Designing a minibinder against a T9SS type A sorting domain-containing protein

The target is a T9SS type A sorting domain-containing protein from Lewinellaceae.

Target sequence: MKTSLFTLCLLFCLFSTNAAANTPVEDPQEPLIVRSYLVTDGLEITLANLEKTRTTLKLENLDQEKVVYSDIVRNHNGYSYNLNLNKLPKGRYLLSVTKNNTVRQQVILIADHGVMCSEWK

Starting binder sequence: EEEEEEEDDEELLKEIKKELKRNMRRVGINVEEVEEKLERYIRLARKSKALREILKDNRKQLRENEDDPEEIRRILKGLLLALEEEAKRIEAQ

Predicted complex (target, then binder):
Amino acid sequence: MKTSLFTLCLLFCLFSTNAAANTPVEDPQEPLIVRSYLVTDGLEITLANLEKTRTTLKLENLDQEKVVYSDIVRNHNGYSYNLNLNKLPKGRYLLSVTKNNTVRQQVILIADHGVMCSEWK
Amino acid sequence: EEEEEEEDDEELLKEIKKELKRNMRRVGINVEEVEEKLERYIRLARKSKALREILKDNRKQLRENEDDPEEIRRILKGLLLALEEEAKRIEAQ
Repeated sequence: MKTSLFTLCLLFCLFSTNAAANTPVEDPQEPLIVRSYLVTDGLEITLANLEKTRTTLKLENLDQEKVVYSDIVRNHNGYSYNLNLNKLPKGRYLLSVTKNNTVRQQVILIADHGVMCSEWK
Repeated sequence: EEEEEEEDDEELLKEIKKELKRNMRRVGINVEEVEEKLERYIRLARKSKALREILKDNRKQLRENEDDPEEIRRILKGLLLALEEEAKRIEAQ
């Protein structure tokens, strides 16, 4: 414990990020990284968010226009979810992960012969 | 003084690696499948303050949630992705 004085913590407090009001830009330097994998009973979704900013995850049934799952992640460099798809009706679902103005989306089709995932957009 | 900080970090990194493996076993993550990646991340963390801070922060979070295995699993899986992406960034420099 002989180093890394409190100055690093104070420097964090001096970050003024109030410039979000007019962000015309597409891709920030730190994009939201998402991965999803089909697993035995569902979908494993893992995020990397090195800035630890608030990230929202939603799964919406597109045919019913109903959000069937929602959660918020704060203060994590990375985080992973296991979504159980076994009890969901067959149909089209939109998985959205949102960080600030960046949205990554994947369509998930639950059908008789299995689950299919689109590419992330 | 920088040498002393690095030696303290070396001991800390050894403990963090051990704690990560223990927690992975607790929640059913196959340690053998990720061992090589963990060794790489620890090796890079000897030279990267950013990696050390990610590891220290997650050590704290794992300890704060020791009674919640599902949360520990969620944190660990996310940590592995965060470490891989930061490792890629470092190695691309």

All structures and binding effects here are computed predictions, so experiments might show something different.

1. Q: What does A82N do in the binder's fourth helix? A: The predicted effect is strongly positive, and this variant becomes the reference, the best design so far and the base for further changes. Alanine rests against target N77. Asparagine lies against target A48 and hydrogen-bonds to the backbone of target N49 and N77. Its amide probably helps by anchoring the helix to these polar groups, though nearby contacts also rearrange.

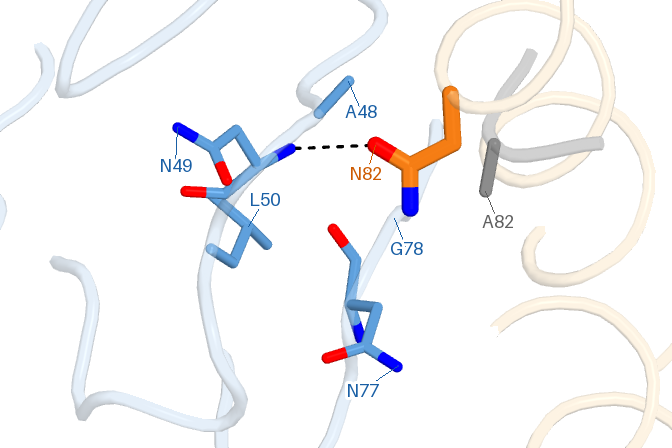
A82N is shown near target A48, N49 and N77, with the old side chain gray, the new one orange and target residues blue. In every panel, a dashed line is a polar contact in that particular model; a bond that most other predictions lack is treated as absent in the text.

2. Q: What happens next door with L81F? A: The predicted effect is strongly negative. Leucine nestles among target I33, R35, T46 and A48, whereas with phenylalanine the binder cannot be placed reliably. The rigid ring may be too bulky for this patch of strands.

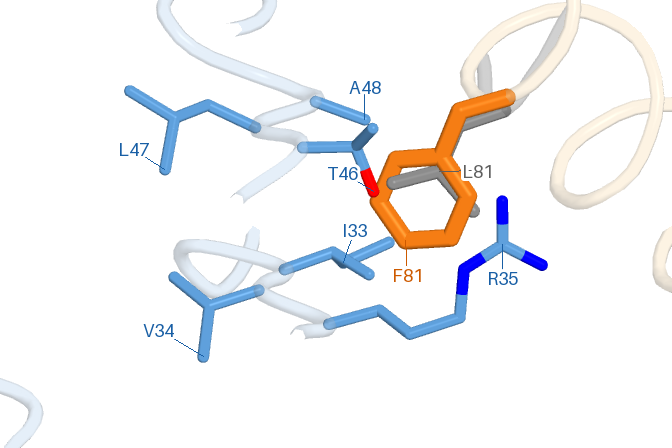
L81F is shown with target I33, R35, T46 and A48.

3. Q: How does G78L, also in the fourth helix, fare? A: It has a large negative predicted effect. The binder's glycine only grazes target T46, L47, G78, Y79 and S80, and leucine leaves the binding arrangement uncertain. The helix probably passes too close here to fit a large side chain.

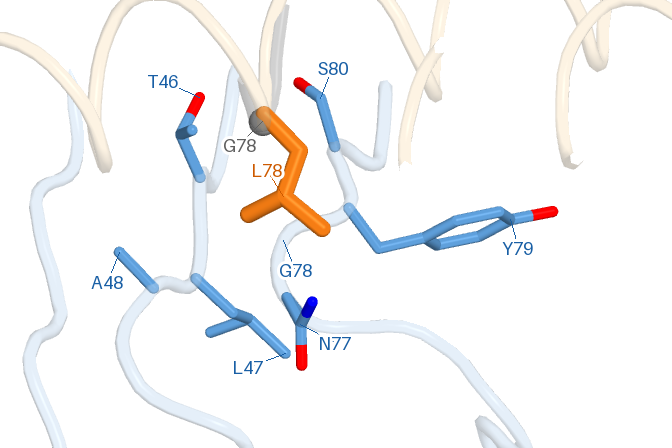
Binder G78L is overlaid on the earlier pose, near target T46, L47, G78, Y79 and S80.

4. Q: What if R74L removes a charge from this helix? A: The predicted effect is negative by a wide margin. Both residues lie against target Y79 and S80 and form a backbone-to-backbone hydrogen bond with S80. Binder D57 loses its hydrogen bond to target N77, while binder E71 gains one to target H76. These shifts do not readily explain so large a loss.

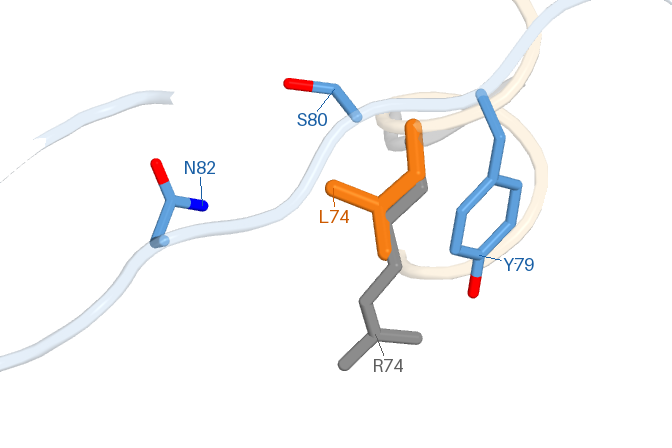
R74L appears beside target Y79 and S80.

5. Q: What comes of lengthening the amide side chain with N82Q? A: A strongly negative effect is predicted. Glutamine touches target A48 and N77 but lacks asparagine's hydrogen bonds to the target backbone, and binder I75 loses contact with target Y79. The extra methylene likely carries the amide past its partners.

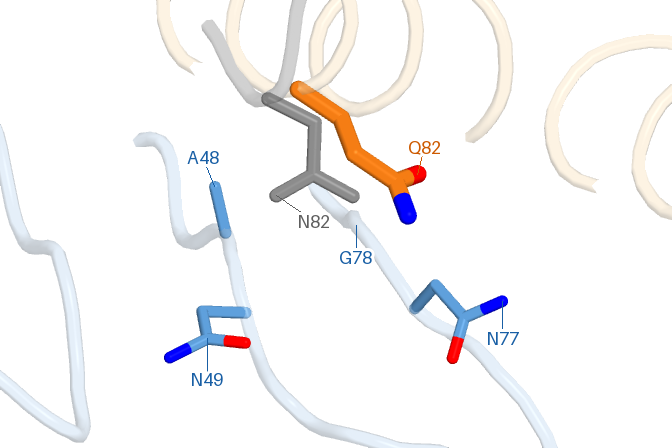
N82Q is shown with target A48, N49 and N77.

6. Q: What does Q93I do at the binder's C-terminus? A: The predicted effect is about neutral, and the change is not kept. Neither residue makes lasting contact with the target, which probably explains the indifference.

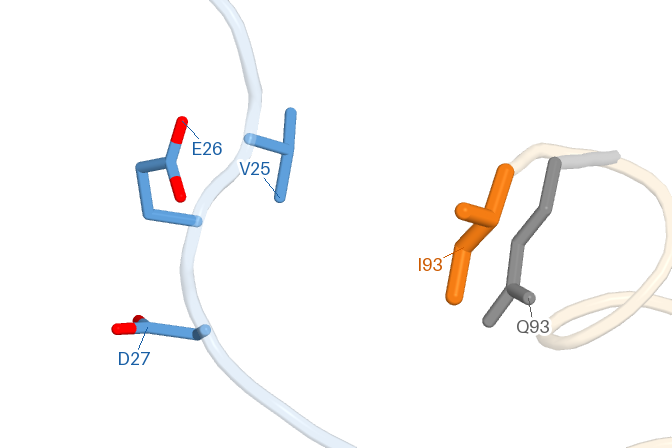
Q93I is shown with target V25, E26 and D27.

7. Q: How does the design respond to E86Y in the fourth helix? A: The predicted effect is negative. Glutamate hydrogen-bonds to Q29 in a target loop, while tyrosine merely brushes target P28. The ring seems to offer too little in exchange for that polar contact.

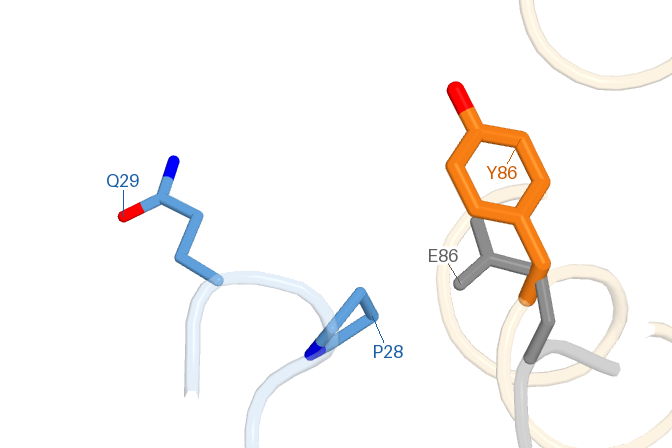
E86Y appears near target P28 and Q29.

8. Q: What about A45S in the second helix? A: Essentially no effect is predicted, so the reference keeps alanine. Neither residue engages the target, leaving the added hydroxyl no apparent partner there.

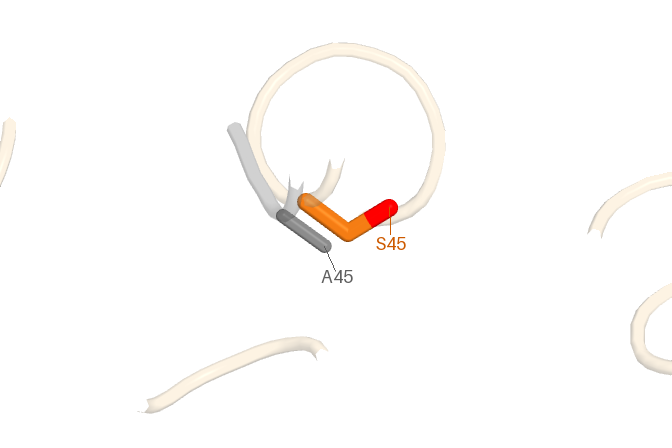
A45S is shown with no target residue close enough to draw.

9. Q: What follows from K77V in the fourth helix? A: The change has a negative predicted effect. Valine keeps lysine's contact with target S80 but cannot form its salt bridge to target E44. Binder R73 pairs with E44 instead, apparently without making up the loss.

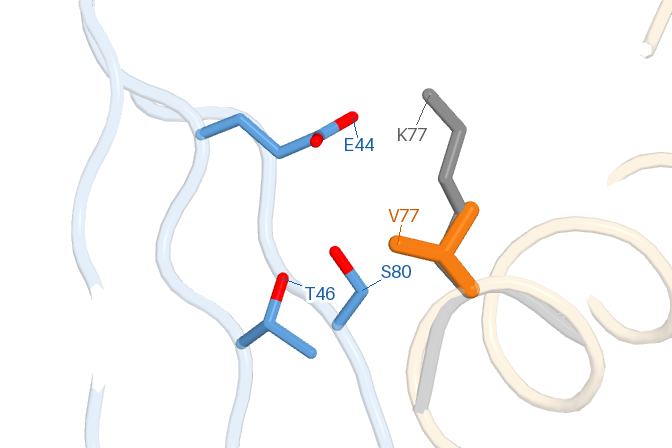
K77V is shown near target E44 and S80, with the old binder overlaid on the new pose.

10. Q: What does D57E do in the third helix? A: Its predicted effect is negative. Glutamate preserves the salt bridge to target K52 and also leans against that residue, but aspartate's hydrogen bond to target N77 disappears. The shorter acid may fit better between these loop residues.

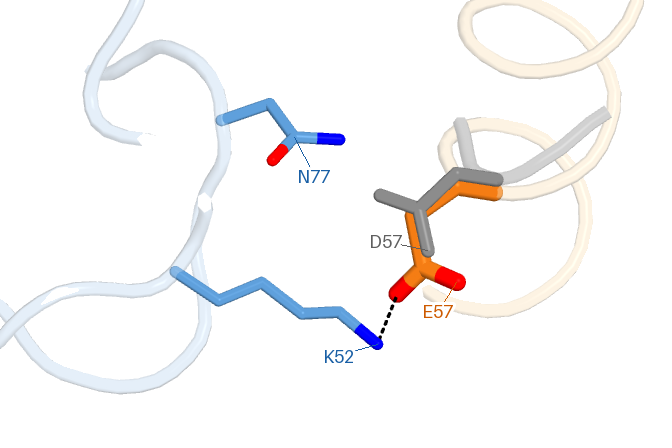
D57E appears with target K52 and N77.

11. Q: What if L81D puts an acid in place of leucine? A: The predicted effect is large and negative. Leucine's fit against target I33, R35, T46 and A48 gives way to an unreliable model of the complex. Even with R35 nearby, burying a charge and giving up nonpolar surface are probably costly.

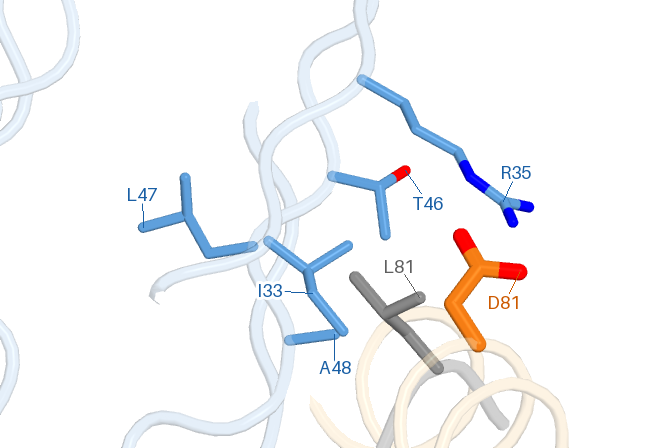
L81D is shown among target I33, R35, T46 and A48.

12. Q: How does E85D, a helical turn further on, fare? A: A negative effect is predicted. Both acids touch target I33, but only glutamate forms a salt bridge with target R35. Aspartate has the same charge but seems to lack the reach.

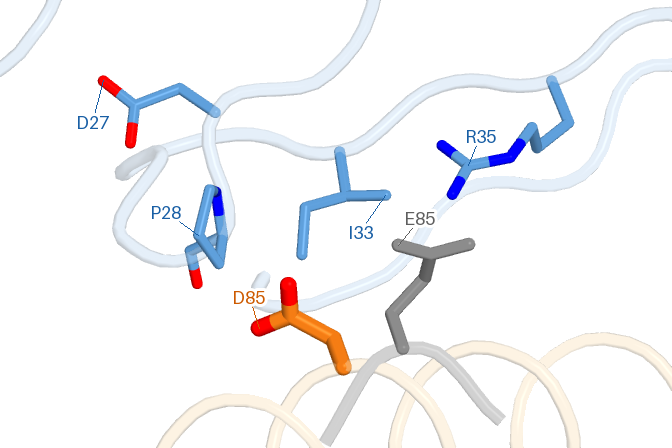
E85D appears beside target I33 and R35.

13. Q: What does a smaller hydrophobic residue do in L81V? A: The predicted effect is strongly negative. With valine replacing the leucine that meets target I33, R35, T46 and A48, the binder's placement becomes doubtful. Valine may be too short to fill the patch, and its beta branching suits helices less well.

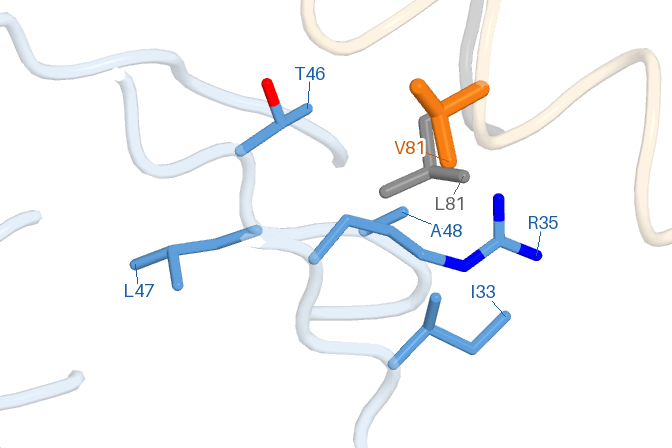
L81V is shown with target I33, R35, T46 and A48.

14. Q: What happens with R73Y/G78T in the fourth helix? A: Together they have a strongly negative predicted effect. In the reference, binder R73 has no lasting target contact and binder G78 skims the surface; the variant has no dependable binding arrangement. Crowding by threonine would agree with G78L, but the two changes cannot be separated here.

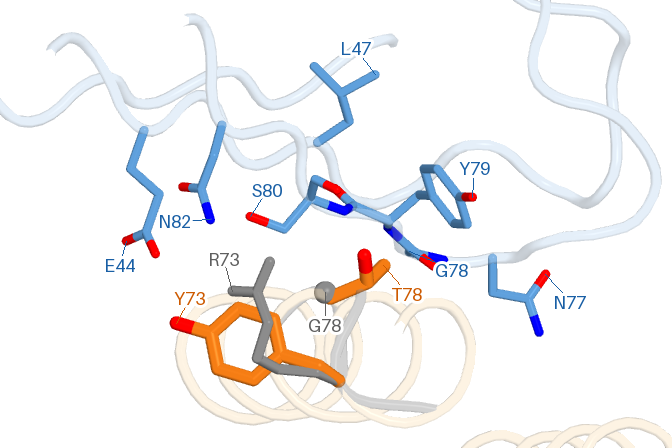
R73Y/G78T is overlaid on the earlier pose, near target E44, L47, Y79 and S80.

15. Q: What happens with R74K/E86Q in the same helix? A: The predicted effect is positive, and both changes enter the reference. Lysine retains arginine's contacts with target Y79 and S80, including the backbone hydrogen bond, and glutamine retains the hydrogen bond to target Q29. Binder D57 also settles against target K52. Such similar contacts leave the gain unexplained, and neither change can be credited alone.

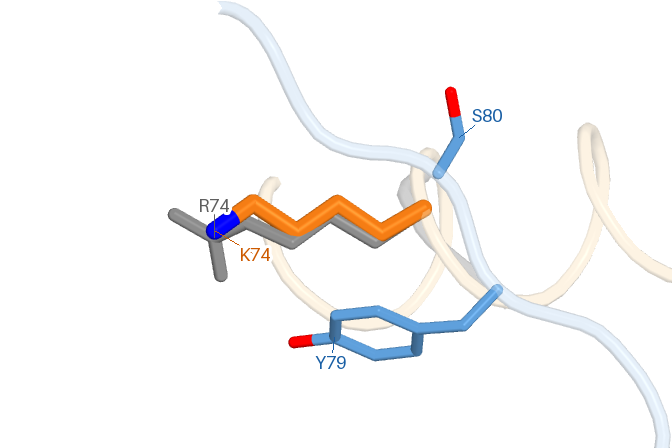
The R74K change is shown beside target Y79 and S80.

16. Q: What do the neighboring lysines of L81K/N82K do? A: Their predicted effect is strongly negative. They replace the leucine on the target's I33 patch and the asparagine bonded to the target N49 backbone, and no trustworthy placement emerges. Positive charge near target R35 may contribute, though either change could be responsible.

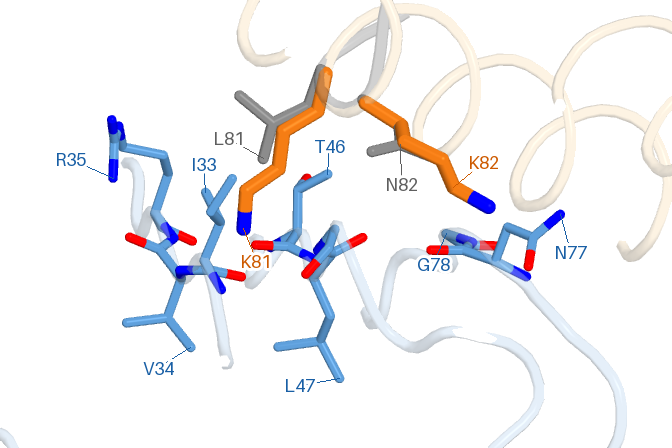
L81K/N82K is overlaid on the earlier pose, near target I33, R35, A48 and N77.

17. Q: What if E85L makes that position nonpolar? A: The predicted effect comes out negative. Leucine still touches target I33 but gives up the salt bridge to target R35, which binder E84 takes over. Binder L81 also loses contact with I33. As with E85D, the result suggests that the bridge is best made from position 85.

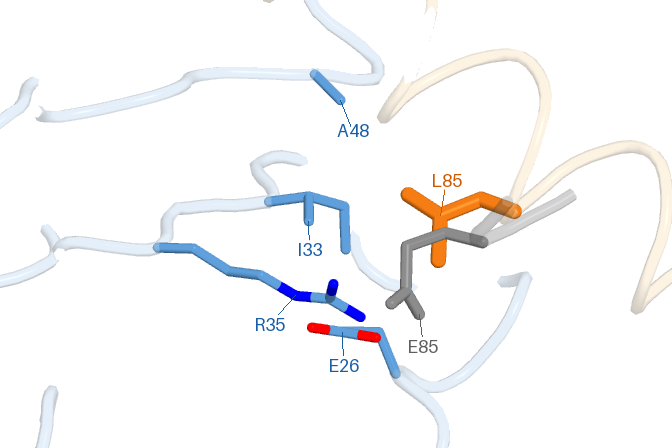
E85L appears with target I33, R35 and A48.

18. Q: How does L79A in the fourth helix fare? A: A positive effect is predicted, and the change joins the reference. Leucine has no persistent target contact, and alanine only grazes target G78. Elsewhere, binder N82 meets target N77, binder Q86 hydrogen-bonds to target N49 and binder R89 to the target E30 backbone, while binder I75 leaves target Y79. The smaller residue may act indirectly, letting the helix settle differently.

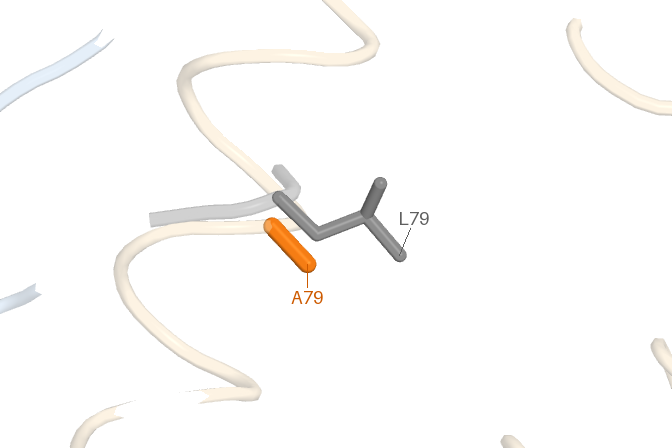
L79A is shown with no target residue near enough to draw.

19. Q: What does D9N do in the first helix? A: The predicted effect is roughly neutral, and the reference stands. Neither residue holds a contact with the target, so this charge probably matters little to the interface.

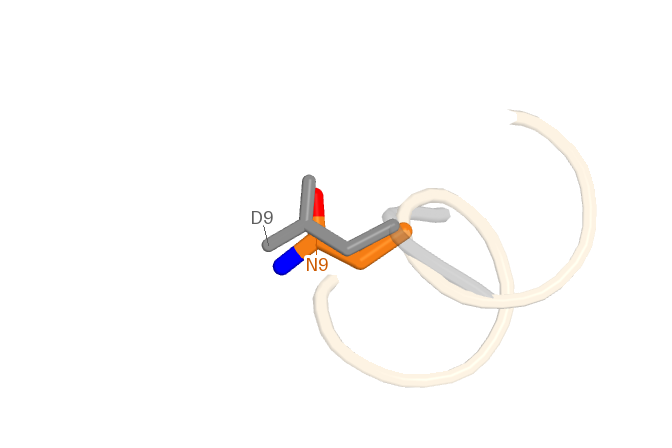
D9N is shown with no target residue within drawing range.

The best design overall is the reference from trial 18, carrying R74K/L79A/A82N/E86Q. Their combined predicted effect relative to the start is strongly positive, and the interface is modelled with confidence.

Final binder sequence: EEEEEEEDDEELLKEIKKELKRNMRRVGINVEEVEEKLERYIRLARKSKALREILKDNRKQLRENEDDPEEIRKILKGALLNLEEQAKRIEAQ

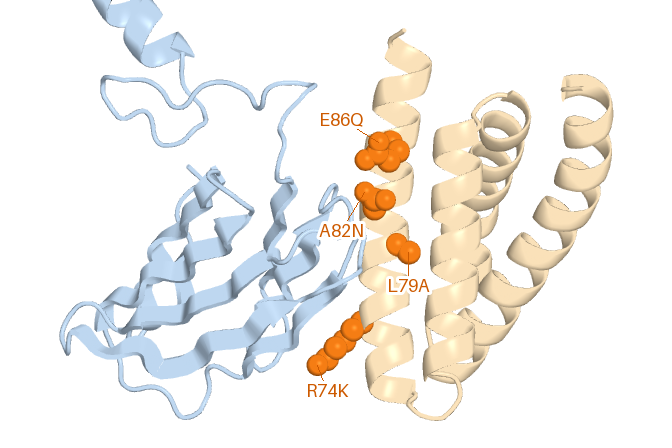
The final complex is shown with the target pale blue, the binder pale orange and side chains that differ from the start as orange spheres.

The predictions favor a binder whose fourth helix lies close against the target's strands and neighboring loops. At its center they favor glycine at binder position 78, leucine at 81 against target I33, R35, T46 and A48, and asparagine at 82 bonded to the target backbone. Beside these, alanine is preferred to leucine at 79.

Around that center, they favor charged side chains of suitable length: binder K77 for target E44, binder E85 for target R35, and binder D57 for target K52. Binder position 74 suits lysine or arginine along target Y79 and S80, and position 86 suits a hydrogen-bonding glutamine or glutamate, with K74 and Q86 preferred as a pair. Binder Q61, E71, I75 and R89 also contact the target, but their preferences are untested.

The predictions argue against adding bulk at binder position 78, making 81 aromatic, shorter or charged, lengthening 57 or 82, shortening 85, and putting hydrophobic residues at 74, 77, 85 or 86.